# Fitting a nanobody to the surface of TsaB

The target is TsaB, the dimerization subunit of the tRNA threonylcarbamoyltransferase complex, from an unclassified member of the Saccharibacteria: MIVLLDTSTPVCRLFFNEDDWQYANEWEAHRELAKGLLAYLQSQLTAQGKTLKDITGLVAYRGPGSFTGLRIGISVLNSLAYAAQVPIVGETGDDWRAKGIARLARGENDEIVLPEYGGEANITTPRK

The starting binder is a 112-residue nanobody: EVQLVESGGGLVQAGGSLRLSCVASGIISSRNTMAWYRQPPGNERDWVATIIGTRLEYADSVKGRFTVSRDNAKNTLYLQMNSLEPEDTATYYCWDVNRNIWGQGTLVTVSS

In silico complex, binder last:
Amino acid sequence: MIVLLDTSTPVCRLFFNEDDWQYANEWEAHRELAKGLLAYLQSQLTAQGKTLKDITGLVAYRGPGSFTGLRIGISVLNSLAYAAQVPIVGETGDDWRAKGIARLARGENDEIVLPEYGGEANITTPRK
Amino acid sequence: EVQLVESGGGLVQAGGSLRLSCVASGIISSRNTMAWYRQPPGNERDWVATIIGTRLEYADSVKGRFTVSRDNAKNTLYLQMNSLEPEDTATYYCWDVNRNIWGQGTLVTVSS
């Protein structure tokens, strides 16, 4: 299965590509995100009768959003991708899950996902 | 429990057409991501096409010649292959990406 994760807010949103894409497992992580995210993922997999070994790919939401939350979530997924030897892709926009699934389905792998650098760019005046 | 079985392969002359079928032994959700891959003799498995919901994507090498469709009532995924070339010779596999289930493949041979 593919696991999709959005840590851009204090509410961690976890998705699986099994059935309904609109279903999210939400966790009020706040300060516990770094410490508890892997255990939370394992508990949600167990609730589905699965383990970490059932993961075949990962999709990380890259932002915009909480810089700290995104870094934690993306770092956990990058580490999991490396340890499990599964592909990982990072995406943005409202359709980030569908785009991520499509990229994994065609064999793409970012290997390491980085948070989107947002909010700093202000392109109101083109430079020569 | 769920198995995928490809069929419709065979020998075809260059410029010809074939339609491949991938039949599931269980219910395929209309929302499952399904893909076609092919493995040319002695080579790695290459991506051909994906259907995700209503979205269709194709490898550049087959775009305009191949069409993916699905019939949810029959639990069947199709690959319509037109204007076949010798380079299309391969074993074709369907993949249920959601369940991570692959079919056993169907051989397509395109003669010049």

Residues are numbered sequentially along each chain, not by an antibody convention. Every structure and binding effect here is computed rather than measured.

The site comprises a helical stretch of the target, bearing Ala98, Ile101, Ala102, Leu104, Ala105 and Arg106, together with the strand residues Met1 and Ile2 and loop residues including Asn17 and Thr56.

In the starting complex, binder Thr33 in CDR1 rests on target Ile101. In CDR2, Ile52 lies against target Trp21, Ala98 and Ile101, and Glu57 forms a salt bridge with target Arg106. From the framework, Trp47 packs against the same arginine, while Tyr37 hydrogen-bonds to the target backbone at Ala105 and Gly107. In CDR3, Trp95, Asn98 and Asn100 meet target Ala105, Asn17 and Thr56, respectively. This nanobody is the first working design.

## CDR2 and the target helix

The T50N mutant's predicted binding roughly parallels that of the working design. Binder Thr50 only grazes target Ala105, whereas Asn50 packs against it. In CDR3, Val97 gains packing on target Ala105 and a backbone hydrogen bond to Thr56, and Asn98 pairs its backbone with that of target Met1. These added contacts bring no clear advantage, and the mutation is not kept.

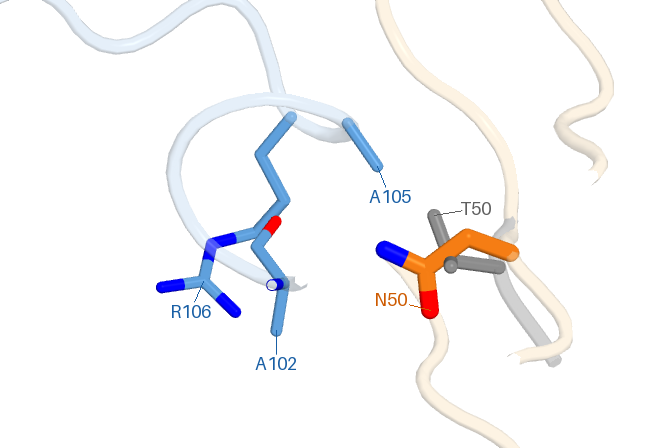
T50N beside target Ala102, Ala105 and Arg106, with the old side chain in gray, the new one in orange and target residues in blue. The close-ups each come from a single predicted structure, whose polar contacts are dashed; the discussion ignores those that don't recur across predictions.

As a variant of the working design, T50R is predicted to be a far weaker binder. The light touch of Thr50 on target Ala105 gives way to a complex that cannot be modelled reliably. Since threonine and asparagine both fit, arginine may be too long, or its charge unwelcome near target Arg106.

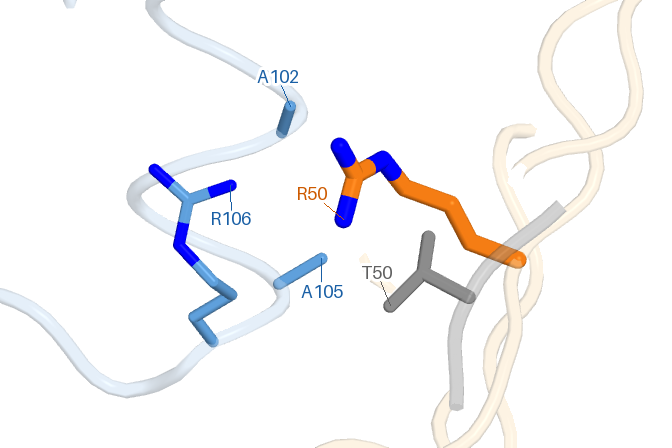
T50R with target Ala102, Ala105 and Arg106.

## The binder loops across helix and strand

Predicted affinity after R55N + V97A + N100P is greatly reduced. In the working design, Arg55 brushes target Ala98 and Lys99, Val97 brushes Ile2, Asn17 and Ala105, and Asn100 rests on Thr56. The mutant has no dependable pose. Alanine offers less nonpolar surface and proline may distort CDR3, but the mutations' effects cannot be separated.

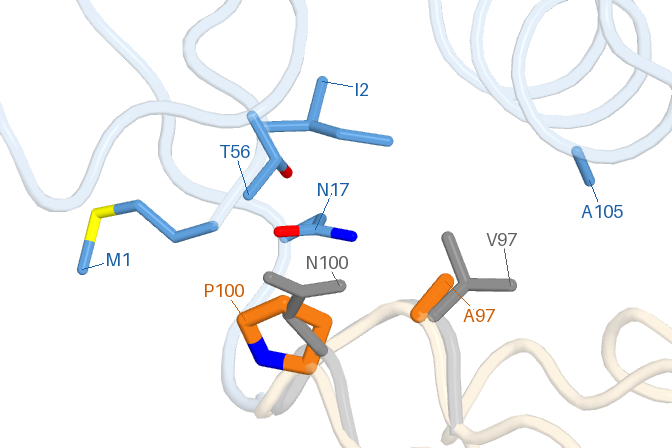
V97A and N100P, laid onto the earlier design's pose, with target Met1, Ile2, Asn17, Thr56 and Ala105.

By prediction, R31K + T50N + V97L would make binding much stronger. Binder Arg31 skims target Asp19 and Trp21, whereas Lys31 packs against Asp20, and Asn50 again settles on target Ala105. Leu97, a carbon longer than valine, replaces glancing contacts with packing on target Ile2, Leu104 and Ala105, and its backbone bonds to Thr56. Elsewhere, binder Tyr37 gains a hydrogen bond to the backbone of target Arg106, Glu57 adds packing on that arginine, and Asn98 trades packing on target Asn17 for backbone pairing with Met1.

Leucine plausibly fills a hydrophobic recess between strand and helix, although this mutant alone cannot assign the credit. All three mutations enter the working design.

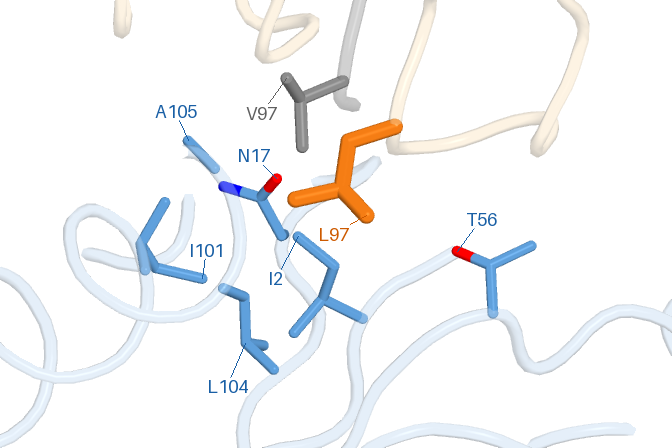
V97L among target Ile2, Thr56, Leu104 and Ala105.

In modelled binding, the E57Y mutant falls far short of the new working design. Binder Glu57 both packs against target Arg106 and pairs with its charge. Tyr57 lies on target Ala102 instead, while Lys31 picks up target Asp19. A neutral ring apparently cannot make up for the salt bridge.

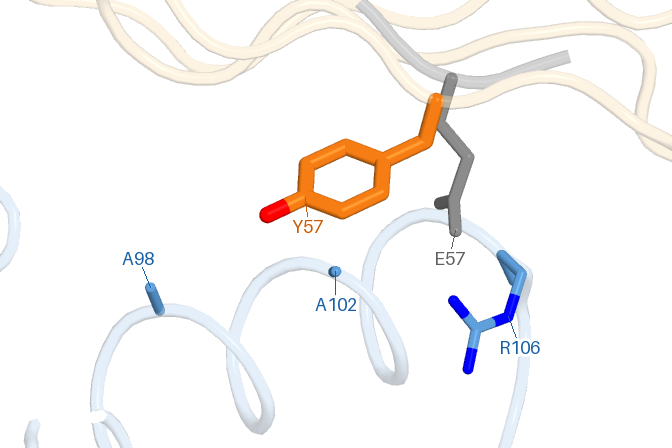
E57Y with target Ala98, Ala102 and Arg106.

Compared with the working design, N98T is expected to be a much weaker binder. Binder Asn98 hydrogen-bonds to target Asn17 and, through its backbone, to Met1 and Thr56. Thr98 holds no lasting contact, the nanobody shifts, and Glu57 loses its packing on target Arg106. Threonine branches close to the main chain and may disfavor the loop shape these bonds require.

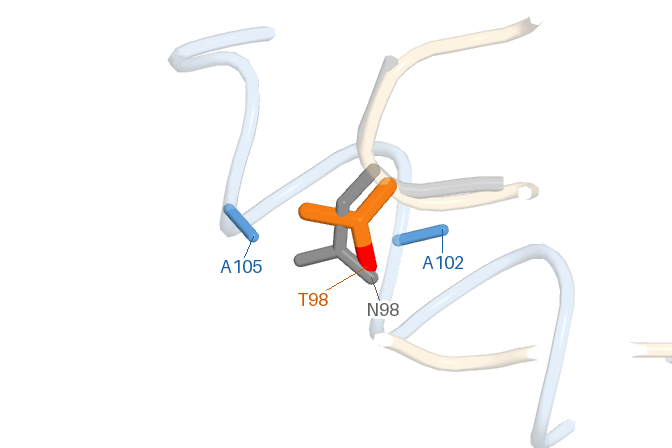
N98T, with the old binder laid onto the new pose, shown with target Ala102 and Ala105.

## CDR3 and the surface around target Ile2 and Thr56

Computed affinity after L97K drops sharply. Binder Leu97 sits against target Ile2, Leu104 and Ala105, but with lysine there the nanobody cannot be placed with confidence. The likely cost is burying a charge among nonpolar side chains.

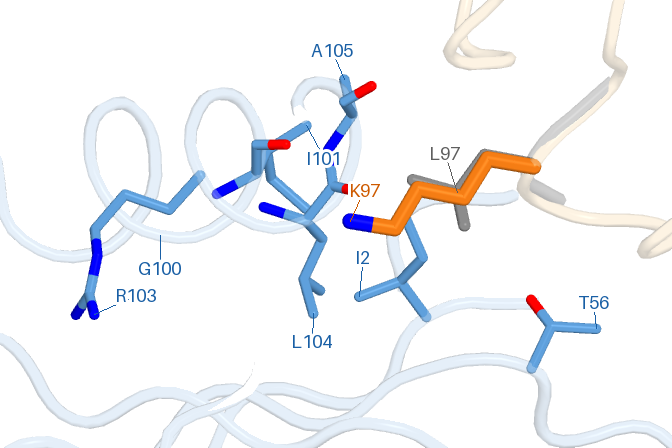
L97K, laid onto the earlier design's pose, with target Ile2, Thr56, Leu104 and Ala105.

The prediction for L97F is that it would make binding weaker. Phe97 keeps leucine's contacts with target Ile2 and Leu104 and its backbone bond to Thr56, and adds packing on Thr56, Gly57 and Pro87. However, neither it nor binder Trp95 now packs on target Ala105. The ring seems too bulky to sit as leucine does, so touching more residues need not mean fitting better.

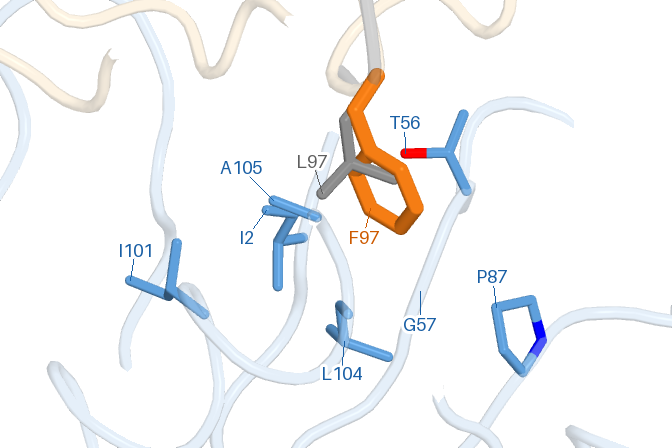
L97F with target Ile2, Thr56, Gly57, Pro87, Leu104 and Ala105.

For N50T + L97V + N100R, the computed verdict on binding is strongly unfavorable. Binder Thr50 still meets target Ala105, and Arg100 still meets Thr56. Val97 retains target Leu104 and Ala105 but loses Ile2 and the backbone bond to Thr56. Binder Glu57 and Trp95 lose their packing on target Arg106 and Ala105, respectively, while Lys31 gains target Asp19. The shorter residue at 97 is a reasonable suspect, though it is not tested alone here.

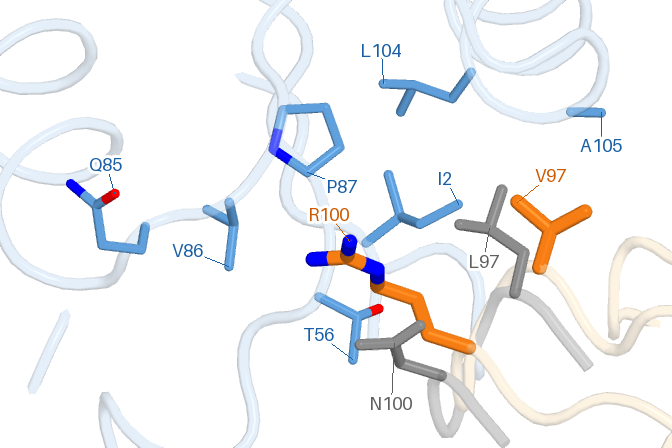
L97V and N100R with target Ile2, Thr56, Pro87, Leu104 and Ala105.

Taken on its own, R99N appears to favor binding in the prediction. Old and new side chains alike only skim target Thr56. The differences lie elsewhere: binder Arg55 gains a salt bridge with target Glu18, and Asn98 loses its hydrogen bond to target Asn17. The benefit may therefore be indirect, perhaps from a small adjustment in how the loops sit. R99N joins the working design.

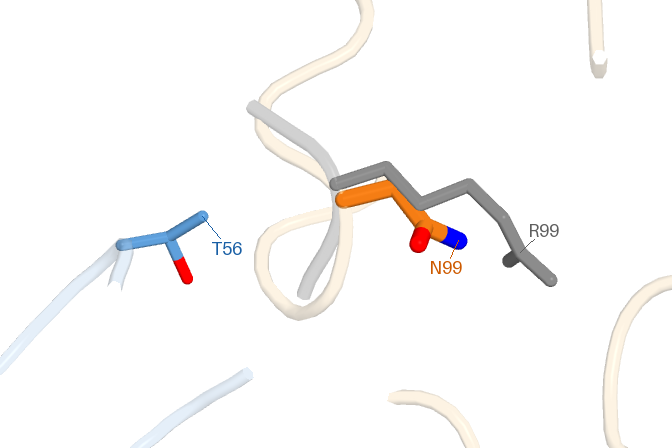
R99N beside target Thr56.

## CDR2 and CDR3 along the helix

The I52F + G53L + L97I mutant is predicted to underperform the working design by a wide margin. Binder Ile52 now lies against target Glu18, Ile101 and Ala102, of which Phe52 keeps only Ile101. Leu53 loses glycine's faint contact with target Glu18. Ile97 retains target Ala105 and the bond to Thr56 but gives up Ile2 and Leu104. Binder Asn98 regains its bond to target Asn17, while the bridge from Arg55 to target Glu18 breaks. Added bulk in CDR2, altered branching at 97, or both could be responsible.

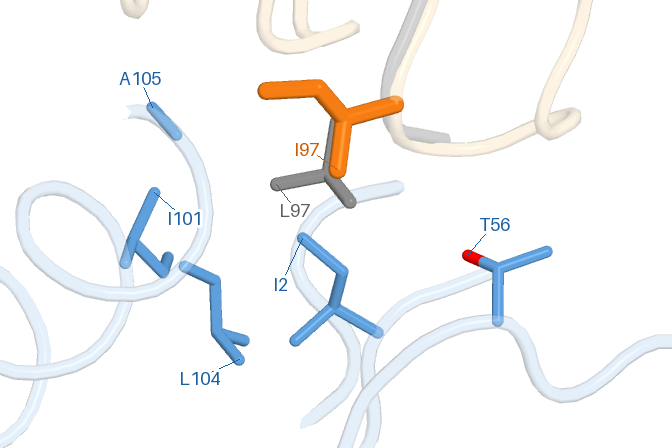
L97I with target Ile2, Thr56, Leu104 and Ala105.

As a mutant of the working design, E57L is modelled as a far weaker binder. It removes the carboxylate that pairs with target Arg106, and no reliable pose remains. Leucine and tyrosine differ greatly in shape yet both fare poorly, which suggests that the missing charge matters.

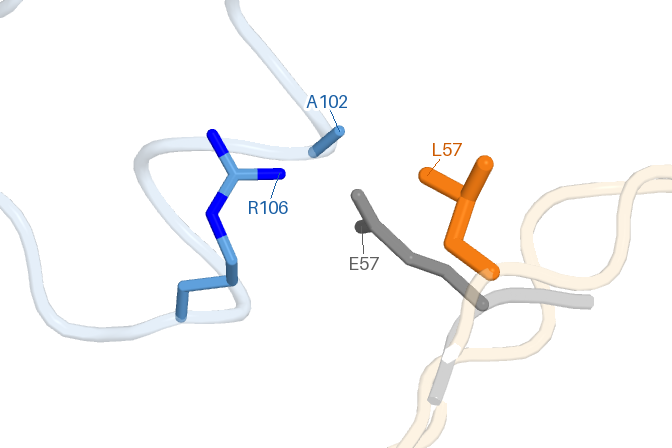
E57L with target Ala102 and Arg106.

Expected affinity after E57I + W95K + N98Q is much reduced. The original binder residues supply the salt bridge to target Arg106, packing on Ala105, and backbone bonds to Met1 and Thr56, respectively. With all of them replaced, no convincing complex emerges. The result agrees with the single mutants at 57 and 98 but says nothing separate about Trp95.

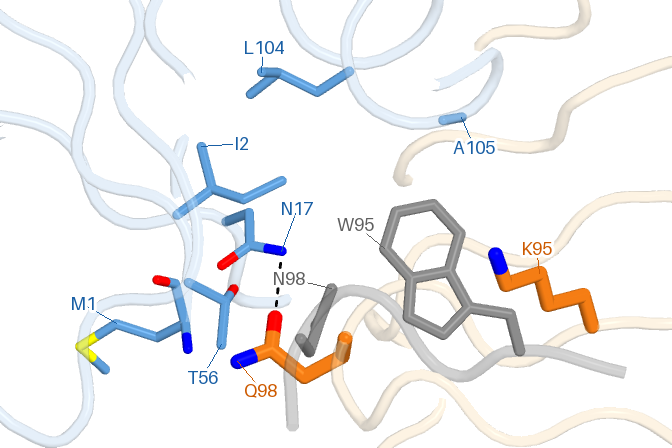
N98Q and W95K with target Met1, Asn17, Thr56 and Ala105.

## From CDR1 to the center of the site

According to the prediction, S29I would make binding stronger. Neither serine nor isoleucine at this CDR1 position stays in contact with the target, and binder Leu97 even loses its packing on target Ala105. The contacts do not explain the gain. S29I is carried into the working design.

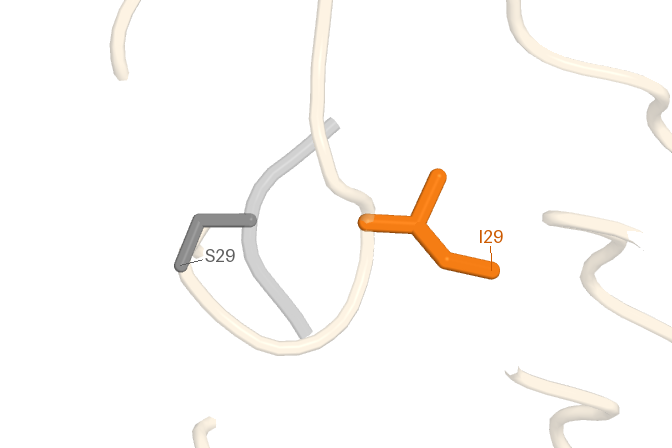
S29I, with the old binder laid onto the new pose and no target residue near enough to draw.

For L97V, the predicted binding verdict is strongly unfavorable. Both residues make the backbone bond to target Thr56, but Leu97 reaches target Ile2 and Leu104, whereas Val97 packs only on Ala105. This reversal isolates position 97 and supports the inference that leucine's reach contributes to the earlier gain from R31K + T50N + V97L.

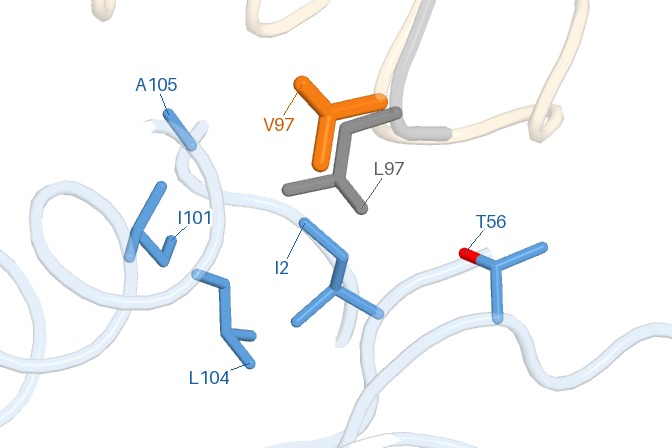
L97V with target Ile2, Thr56, Leu104 and Ala105.

Taken together, E57D + L97K + N100S appear to disfavor modelled binding heavily. In the working design these positions hold target Arg106, Ile2, Leu104 and Thr56, but the mutant cannot be placed reliably. Aspartate keeps the charge with less reach, and serine is smaller than asparagine. Because L97K alone has a similar effect on an earlier design, neither of these shorter side chains can be judged here.

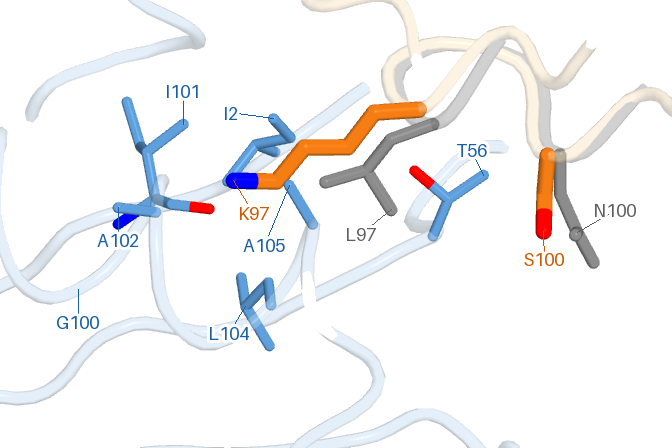
L97K and N100S, laid onto the earlier design's pose, with target Ile2, Thr56, Leu104 and Ala105.

## The interface as a whole

The best design overall carries S29I + R31K + T50N + V97L + R99N. Its interface is modelled with confidence, and it is predicted to bind far better than the starting nanobody.

Its sequence is: EVQLVESGGGLVQAGGSLRLSCVASGIIISKNTMAWYRQPPGNERDWVANIIGTRLEYADSVKGRFTVSRDNAKNTLYLQMNSLEPEDTATYYCWDLNNNIWGQGTLVTVSS

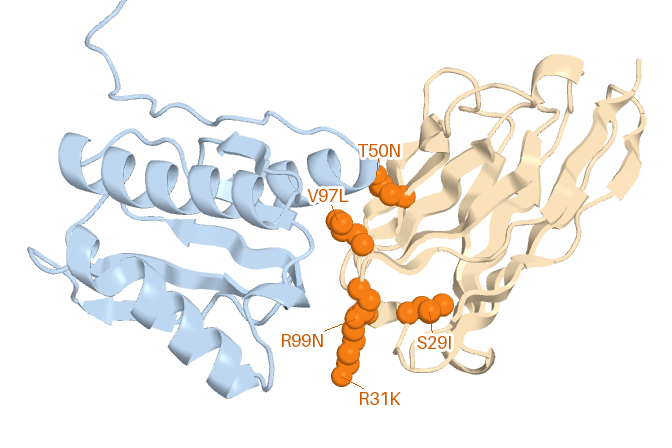
The whole final complex, with the target in pale blue, the binder in pale orange and side chains that differ from the start as orange spheres.

The predictions favor a binder anchored at positions 57, 97 and 98. They favor glutamate at 57 to pair with target Arg106, leucine at 97 to reach the nonpolar surface of target Ile2 and Leu104, and asparagine at 98 to support hydrogen bonds with target Met1, Asn17 and Thr56. A small, neutral residue suits position 50, opposite target Ala105.

Around these, binder Thr33, Tyr37, Trp47, Ile52 and Trp95 line the target helix, Arg55 pairs with target Glu18, and Asn100 rests on target Thr56, although none of these binder residues is varied alone. Ile29 and Asn99 are also favored despite making little or no direct contact.

The predictions argue against arginine at 50, an uncharged residue at 57 and threonine at 98. At 97 they disfavor charged lysine, short valine and, less severely, bulky phenylalanine, so this surface appears to select for size and shape as well as hydrophobicity.